# Mutating a nanobody against a thioredoxin domain-containing protein

The target was a thioredoxin domain-containing protein from Planctomycetaceae, possibly just one domain of it.

Target sequence: MNTLIPATLVLSLSLAPAQSVEVPALPENVIQLFKMEEDVSRHQLLLFTASWCPACVQMKNKEFPALKRQNWEISESESSHIRIIDVDQHAALTQKFNVQSLPTLILMVDGKEVSRSGSLNAYSIAEMFYNGK

Starting nanobody, numbered sequentially along the chain: EVQLVESGGRLVRTGGSLRLSCAASGYTFGATLTGWFRQAPGKEREVVAAITNLRDRTWYADSVKGRFTISRDNAKNTVYLQMNSLKPEDTAVYYCARIDFDYSGGDDLSYTIYWGQGTQVTVSS

Predicted structure:
Amino acid sequence: MNTLIPATLVLSLSLAPAQSVEVPALPENVIQLFKMEEDVSRHQLLLFTASWCPACVQMKNKEFPALKRQNWEISESESSHIRIIDVDQHAALTQKFNVQSLPTLILMVDGKEVSRSGSLNAYSIAEMFYNGK
Amino acid sequence: EVQLVESGGRLVRTGGSLRLSCAASGYTFGATLTGWFRQAPGKEREVVAAITNLRDRTWYADSVKGRFTISRDNAKNTVYLQMNSLKPEDTAVYYCARIDFDYSGGDDLSYTIYWGQGTQVTVSS
């Protein structure tokens, strides 16, 4: 059964400039910009530490949880973001890098030392890791 | 939660200059991009400039190269867009955005874009 629909009010439609939002495709060069920023395969922090070092224990307890929540690997692994090097177990490495105080963080890029620091907060550790200049 | 607040959009004459600001809340420990996008009426939203958060690497669309400069002040967690030699075709709503990337299919990179509210830039003849 067909029913006639009466003529109805003409509706004004107003579109604000930003109403039709879609997720834009990013240019390949923008994606490559991110890939260059996130290439960490050439970056590693070495953390020289000891169990008897109170400042080392404090930095690990205070700062590392925030990094771990952001999926940083902090371990004795040679592939970690931060490689833990206990100076009592790695005397040759400690001597090679001329480590004279603890804690010592060393940024390695392509197997070469780029910079070093003492204790840092989580923000500064991340800045150091990604800023391999 | 990511929050981005743009400011600085207004009416300017052709050939004029304007600086947009994007204040961000929160901090991430990884690499990200901040971009300025624009959307003119009836057009798709397009990226015009981008900057990396760690090494300040930049990119510009060809339409704005040499006229626009993106910069960052890490201490204020703020990204700027300096717009010079403005043209009527630069008229748009400008959005600050944070672009978070994720490897969700092996080597395939996906992204999520967190948008600000937008600020209107109008360039009069």

All structures and binding outcomes here are computed predictions, not experimental measurements.

## N53H

The predicted grip of the N53H mutant on the target loosened relative to the starting design, which served as the reference. Binder Asn53, in CDR2, had only grazed target Glu37. With histidine there, the nanobody could not be placed reliably on the target, and so marginal a contact did not explain why. The mutation was dropped.

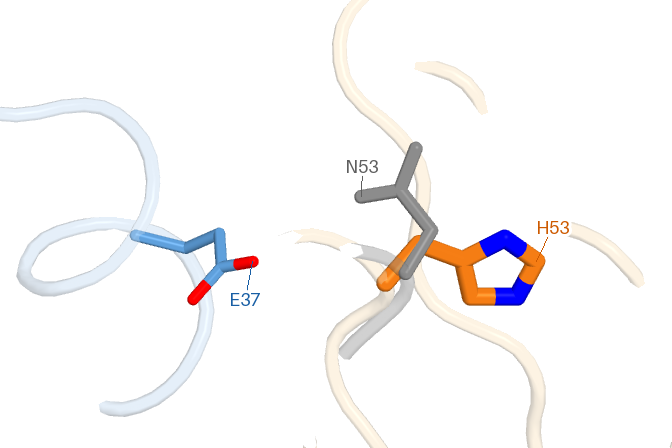
N53H beside target Glu37, with the old side chain in gray, the new one in orange and the target residue in blue. Each close-up shows one of several predicted models, with close polar atoms joined by dashes; some don't hold up in repeat predictions, and the text doesn't count them.

## T52V

If I had to sum up the prediction for T52V in a word, it would be worse. In CDR2, binder Thr52 had rested against target Leu33 and Glu37 and hydrogen-bonded to the glutamate. Valine has nearly the same shape, but a methyl replaces the hydroxyl. Losing that bond was a plausible cause, though the mutant gave no dependable structure to check. Threonine stayed.

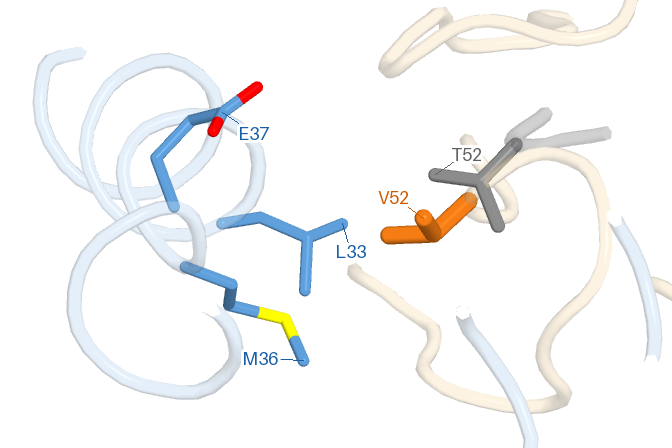
T52V with target Leu33, Met36 and Glu37.

## F29V and T52K

Against the reference, F29V with T52K likely lost on predicted binding. Binder Phe29, in CDR1, had lain among target Ala66, Leu67, Gln70, Ala122, Tyr123 and Ala126, a largely nonpolar patch that valine would fill less well. Binder Lys52 could in principle have paired with target Glu37, but no clear binding arrangement emerged. The two effects could not be separated, and neither mutation was kept.

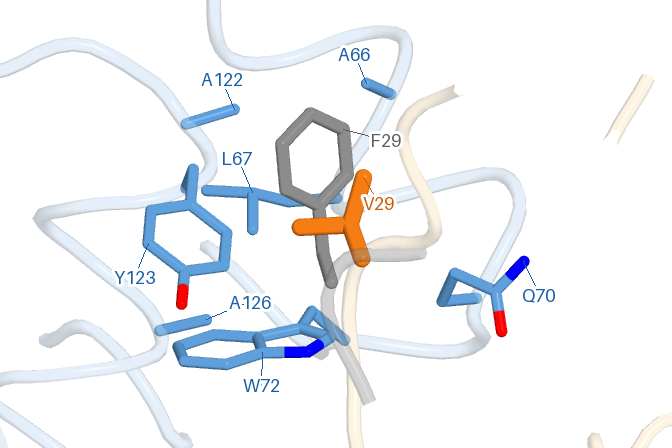
F29V among target Ala66, Leu67, Gln70, Trp72, Ala122, Tyr123 and Ala126.

## I99L and F101M

It seemed that I99L and F101M, when placed in the reference, were unfavorable to modelled binding. Both original CDR3 residues had touched target Leu26, and binder Phe101 also met target Phe34. The replacements were still hydrophobic, yet the mutant's position on the target was uncertain. This suggested that shape mattered as well as greasiness at one or both sites. The pair was discarded.

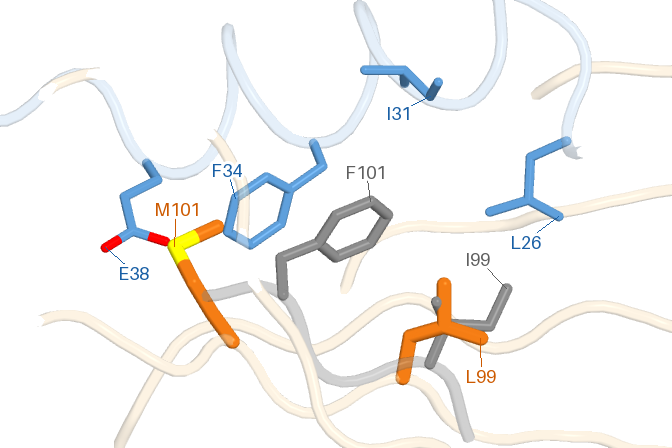
I99L and F101M near target Leu26, Ile31, Phe34 and Glu38.

## W59M and I113F

With W59M and I113F, the computed grip on the target loosened. Binder Trp59, in CDR2, had covered target Pro27, Asn29 and Val30, while binder Ile113, in CDR3, sat against target Val23 and Pro24. Methionine lacks tryptophan's broad face, and phenylalanine needs more room than isoleucine. Either might have spoiled the fit, but the modelled complex was too doubtful to tell. The reference stood.

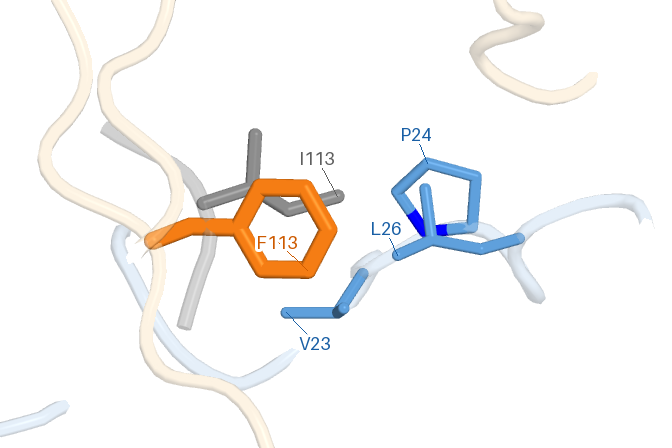
I113F beside target Val23, Pro24 and Leu26.

## L33A, N53H, Y103F and S104R

In a word, the prediction for L33A, N53H, Y103F and S104R together was better. The binder shifted on the target. In CDR3, binder Tyr103 had just brushed target Lys35, whereas Phe103 lay against target Phe34, Lys35 and Glu38, perhaps settling more easily without a hydroxyl to accommodate. In CDR1, binder Leu33 had touched target Val30, Leu33 and Phe34, and the smaller alanine retained only Phe34. Binder His53 made a backbone hydrogen bond to target Glu37, while position 104 had no lasting contact before or after.

Elsewhere, binder Ala50 and Thr52 reached target Phe34, and binder Arg55 formed a salt bridge with target Glu37. Binder Tyr27 left target Tyr123, and binder Phe29 left target Ala66 and Leu67. No single mutation could take the credit, and N53H alone had been unfavorable. All four entered the new reference.

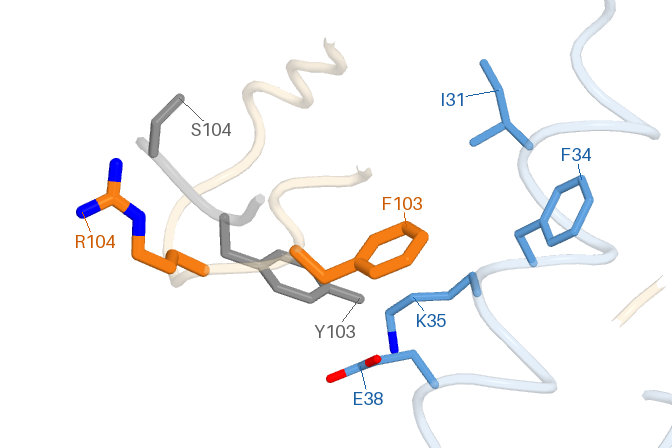
Y103F and S104R with target Ile31, Phe34, Lys35 and Glu38.

## A31G

Against the new reference, A31G likely lost on predicted binding, and by a wide margin. Binder Ala31, in CDR1, no longer had a steady partner on the target, so contacts did not explain the loss, and the mutant had no trustworthy placement. Glycine's backbone freedom may have unsettled the loop in this particular background. Alanine was retained.

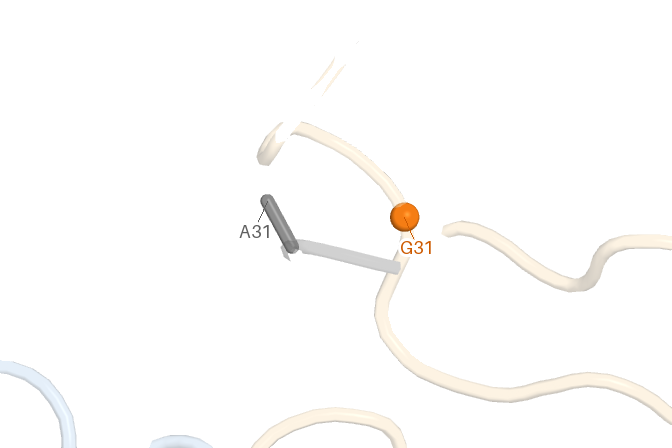
A31G, with no target residue near enough to draw.

## D108L

Placed in the reference, D108L seemed favorable to predicted binding. Binder Asp108, in CDR3, had made no consistent contact, but leucine reached target Leu11 and Ile31. Exchanging a charge for a hydrocarbon probably let the loop cover these nonpolar residues.

The binder moved again. Its Phe103 gained target Ile31 as its Leu109 lost that contact. Binder Thr112 hydrogen-bonded to target Thr8, and binder Arg55 left target Val40 and bonded to the backbone of target Ser79. This mutant became the reference.

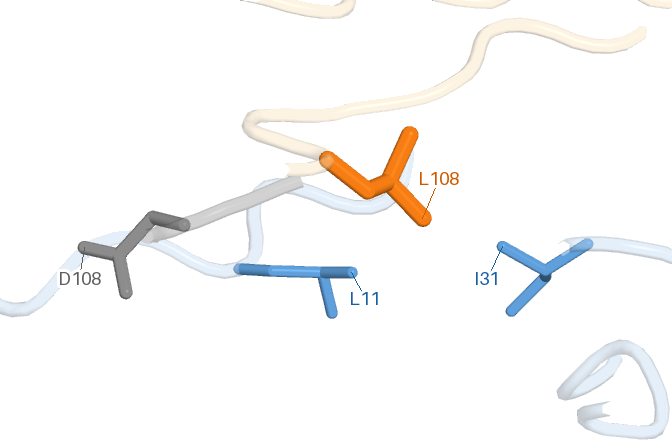
D108L with target Leu11 and Ile31.

## A31G in the Leu108 background

This time, the modelled grip of the A31G mutant neither tightened nor loosened. Neither alanine nor glycine engaged the target steadily, although binder Val47 lost touch with target Leu26. The earlier penalty therefore appeared to depend on the surrounding sequence or pose. The mutation was not carried forward.

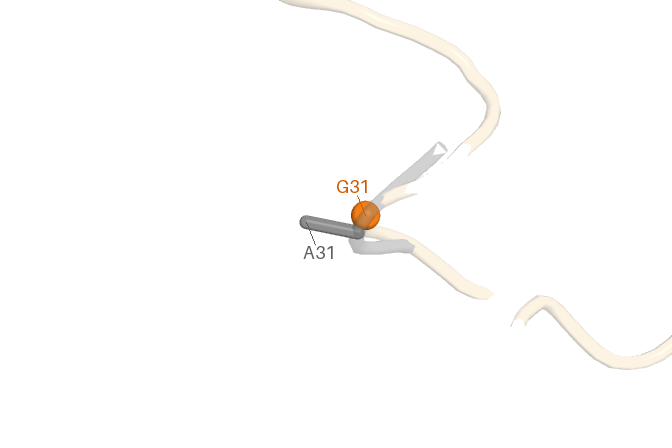
A31G in the Leu108 background, with no target residue within drawing range.

## S110R

My one-word summary of the S110R prediction would be worse. Binder Ser110, in CDR3, had leaned on target Val10, while arginine found no stable partner. Binder His53 gained contacts with target Glu37, and binder Arg55 traded target Ser79 for Val40, but binder Phe103 and Leu108 both lost target Ile31. The larger side chain may have drawn CDR3 off its hydrophobic footing. Serine remained.

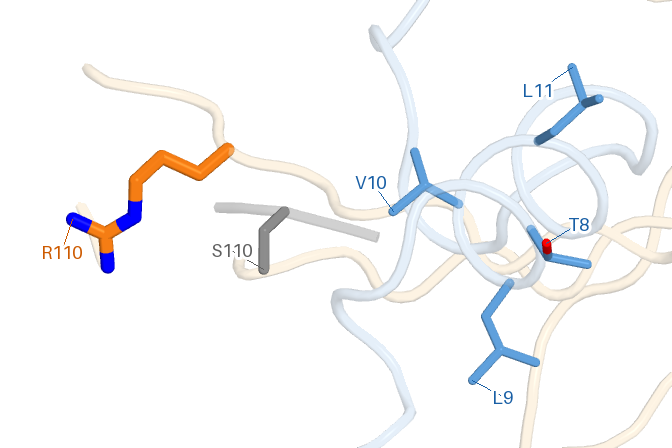
S110R alongside target Thr8, Leu9, Val10 and Leu11.

## T34M and L54R

Against the reference, T34M with L54R likely tied on computed binding. Binder position 34, in CDR1, only skimmed target Phe34 with either side chain. In CDR2, binder Leu54 had touched target Glu37 and Ser41, with a backbone hydrogen bond to the glutamate. Arg54 formed a salt bridge to that glutamate instead, and binder His53 added a hydrogen bond.

However, binder Arg55 lost both its salt bridge and its backbone bond to target Glu37, and binder Thr112 stopped packing against target Thr8. Gains and losses apparently cancelled, and the reference was unchanged.

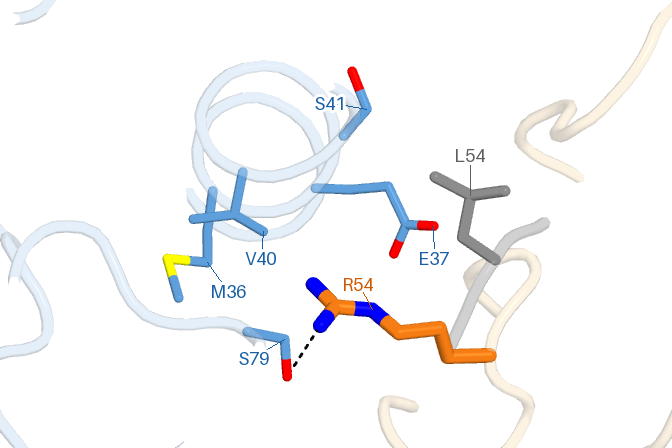
L54R near target Met36, Glu37, Val40, Ser41 and Ser79.

## R57S and D107R

It seemed that R57S and D107R, added to the reference, favored modelled binding. Binder Arg57, in CDR2, had formed a salt bridge with target Glu73, whereas serine scarcely reached target Leu33. Binder position 107, in CDR3, held no regular contact with either charge. Binder Val47 also lost target Leu26, and binder Arg55 gave up its salt bridge to target Glu37 and its bond to target Ser79.

These losses did not explain the improvement, and neither mutation was tried alone. Both passed into the reference.

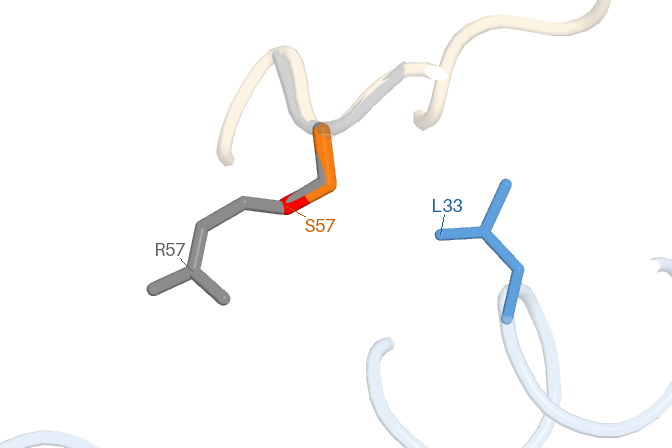
R57S beside target Leu33.

## T52R and L54T

The predicted grip of the mutant carrying T52R and L54T loosened sharply. Binder Arg52 kept threonine's contacts with target Leu33, Phe34 and Glu37, replacing the hydrogen bond to Glu37 with a salt bridge. Binder Thr54 kept the backbone bond to that glutamate and swapped leucine's packing for another hydrogen bond.

Meanwhile, backbone bonds disappeared between binder Arg55 and target Glu37, and between binder Gly105 and target Lys133. The new polar contacts may have come at the expense of the wider loop geometry. Both mutations were rejected.

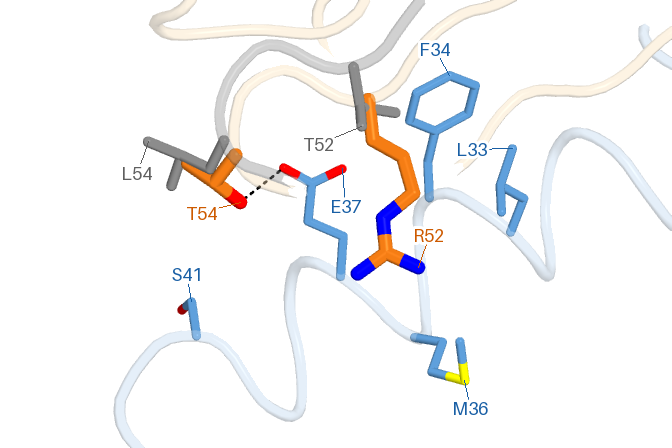
T52R and L54T with target Leu33, Phe34, Met36, Glu37 and Ser41.

## R55L, F103Y, R104E and L108N

Summed up briefly, the prediction for R55L, F103Y, R104E and L108N was far worse. Binder Phe103 had spanned target Ile31, Phe34, Lys35 and Glu38, but tyrosine packed only against Glu38 and hydrogen-bonded to the Phe34 backbone. Binder Asn108 lost leucine's hold on target Ile31, and binder Glu104 lost arginine's faint contact with target Gly132 and Lys133. Binder Leu55 kept the backbone bond to target Glu37 and leaned on it instead of target Ser79.

The pose changed, bringing new contacts for binder Thr34, Ser57 and Ile99 but costing others at Ala33, Phe101 and Gly105. Poorer hydrophobic coverage by CDR3 was a reasonable explanation, though no mutation was isolated. None was kept.

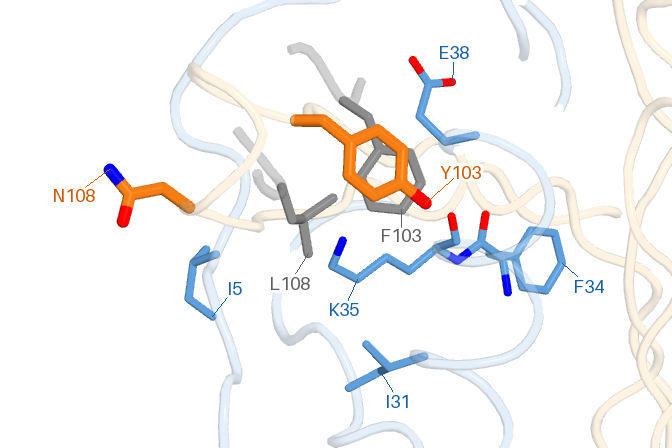
F103Y and L108N with target Ile5, Ile31, Phe34, Lys35 and Glu38.

## I51M, S57G, G105F and S110L

Against the reference, I51M, S57G, G105F and S110L together likely lost on predicted binding. In CDR2, binder positions 51 and 57 remained at the fringe of target Phe34 and Leu33, respectively. In CDR3, binder Leu110 lost serine's slight touch on target Thr8. Binder Gly105 had bonded backbone to backbone with target Lys133, whereas Phe105 rested on target Asn131. Glycine may have allowed a conformation that this bond required, but the other mutations could also have contributed. The reference held.

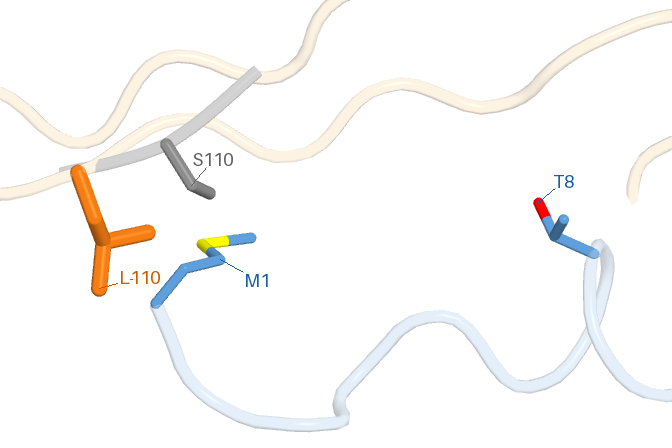
S110L near target Met1 and Thr8.

## The resulting design

The best design overall carried L33A, N53H, R57S, Y103F, S104R, D107R and D108L. It was predicted to bind far better than the starting nanobody, with moderate confidence in the modelled interface.

Final sequence: EVQLVESGGRLVRTGGSLRLSCAASGYTFGATATGWFRQAPGKEREVVAAITHLRDSTWYADSVKGRFTISRDNAKNTVYLQMNSLKPEDTAVYYCARIDFDFRGGRLLSYTIYWGQGTQVTVSS

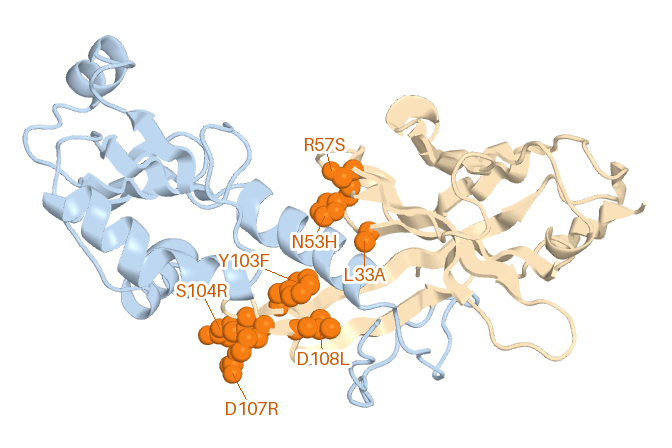
The whole final complex, with the target in pale blue, the binder in pale orange and side chains that differ from the start as orange spheres.

## What this target wants from a binder

The predictions favored hydrophobic coverage of the target helix around Ile31 and Phe34. Binder Phe101, Phe103 and Leu108 supplied it, with the small Ala33 and Ala50 alongside. Leucine at 108 had the clearest support, since it improved the prediction on its own. The target stretch from Val23 to Val30 was met by aromatic and branched nonpolar binder residues: Phe37, Val47, Trp59, Tyr111, Ile113 and Trp115. Of these, Tyr111 also hydrogen-bonded to the target backbone, and Trp59 to target Asn29.

Target Glu37 was the polar anchor, held by binder Thr52 and backbone bonds from positions 54 and 55. The predictions favored a small hydroxyl-bearing side chain at 52, as valine fared worse alone, and lysine and arginine did so in combinations.

They argued against changes that uncovered target Ile31, including arginine at binder 110 and the set with polar groups at 103 and 108. Mutants that replaced binder Trp59, Phe101 or Gly105 also fell behind, though always with other mutations present. Extra salt bridges brought no dependable predicted gain, particularly when backbone hydrogen bonds were lost in exchange.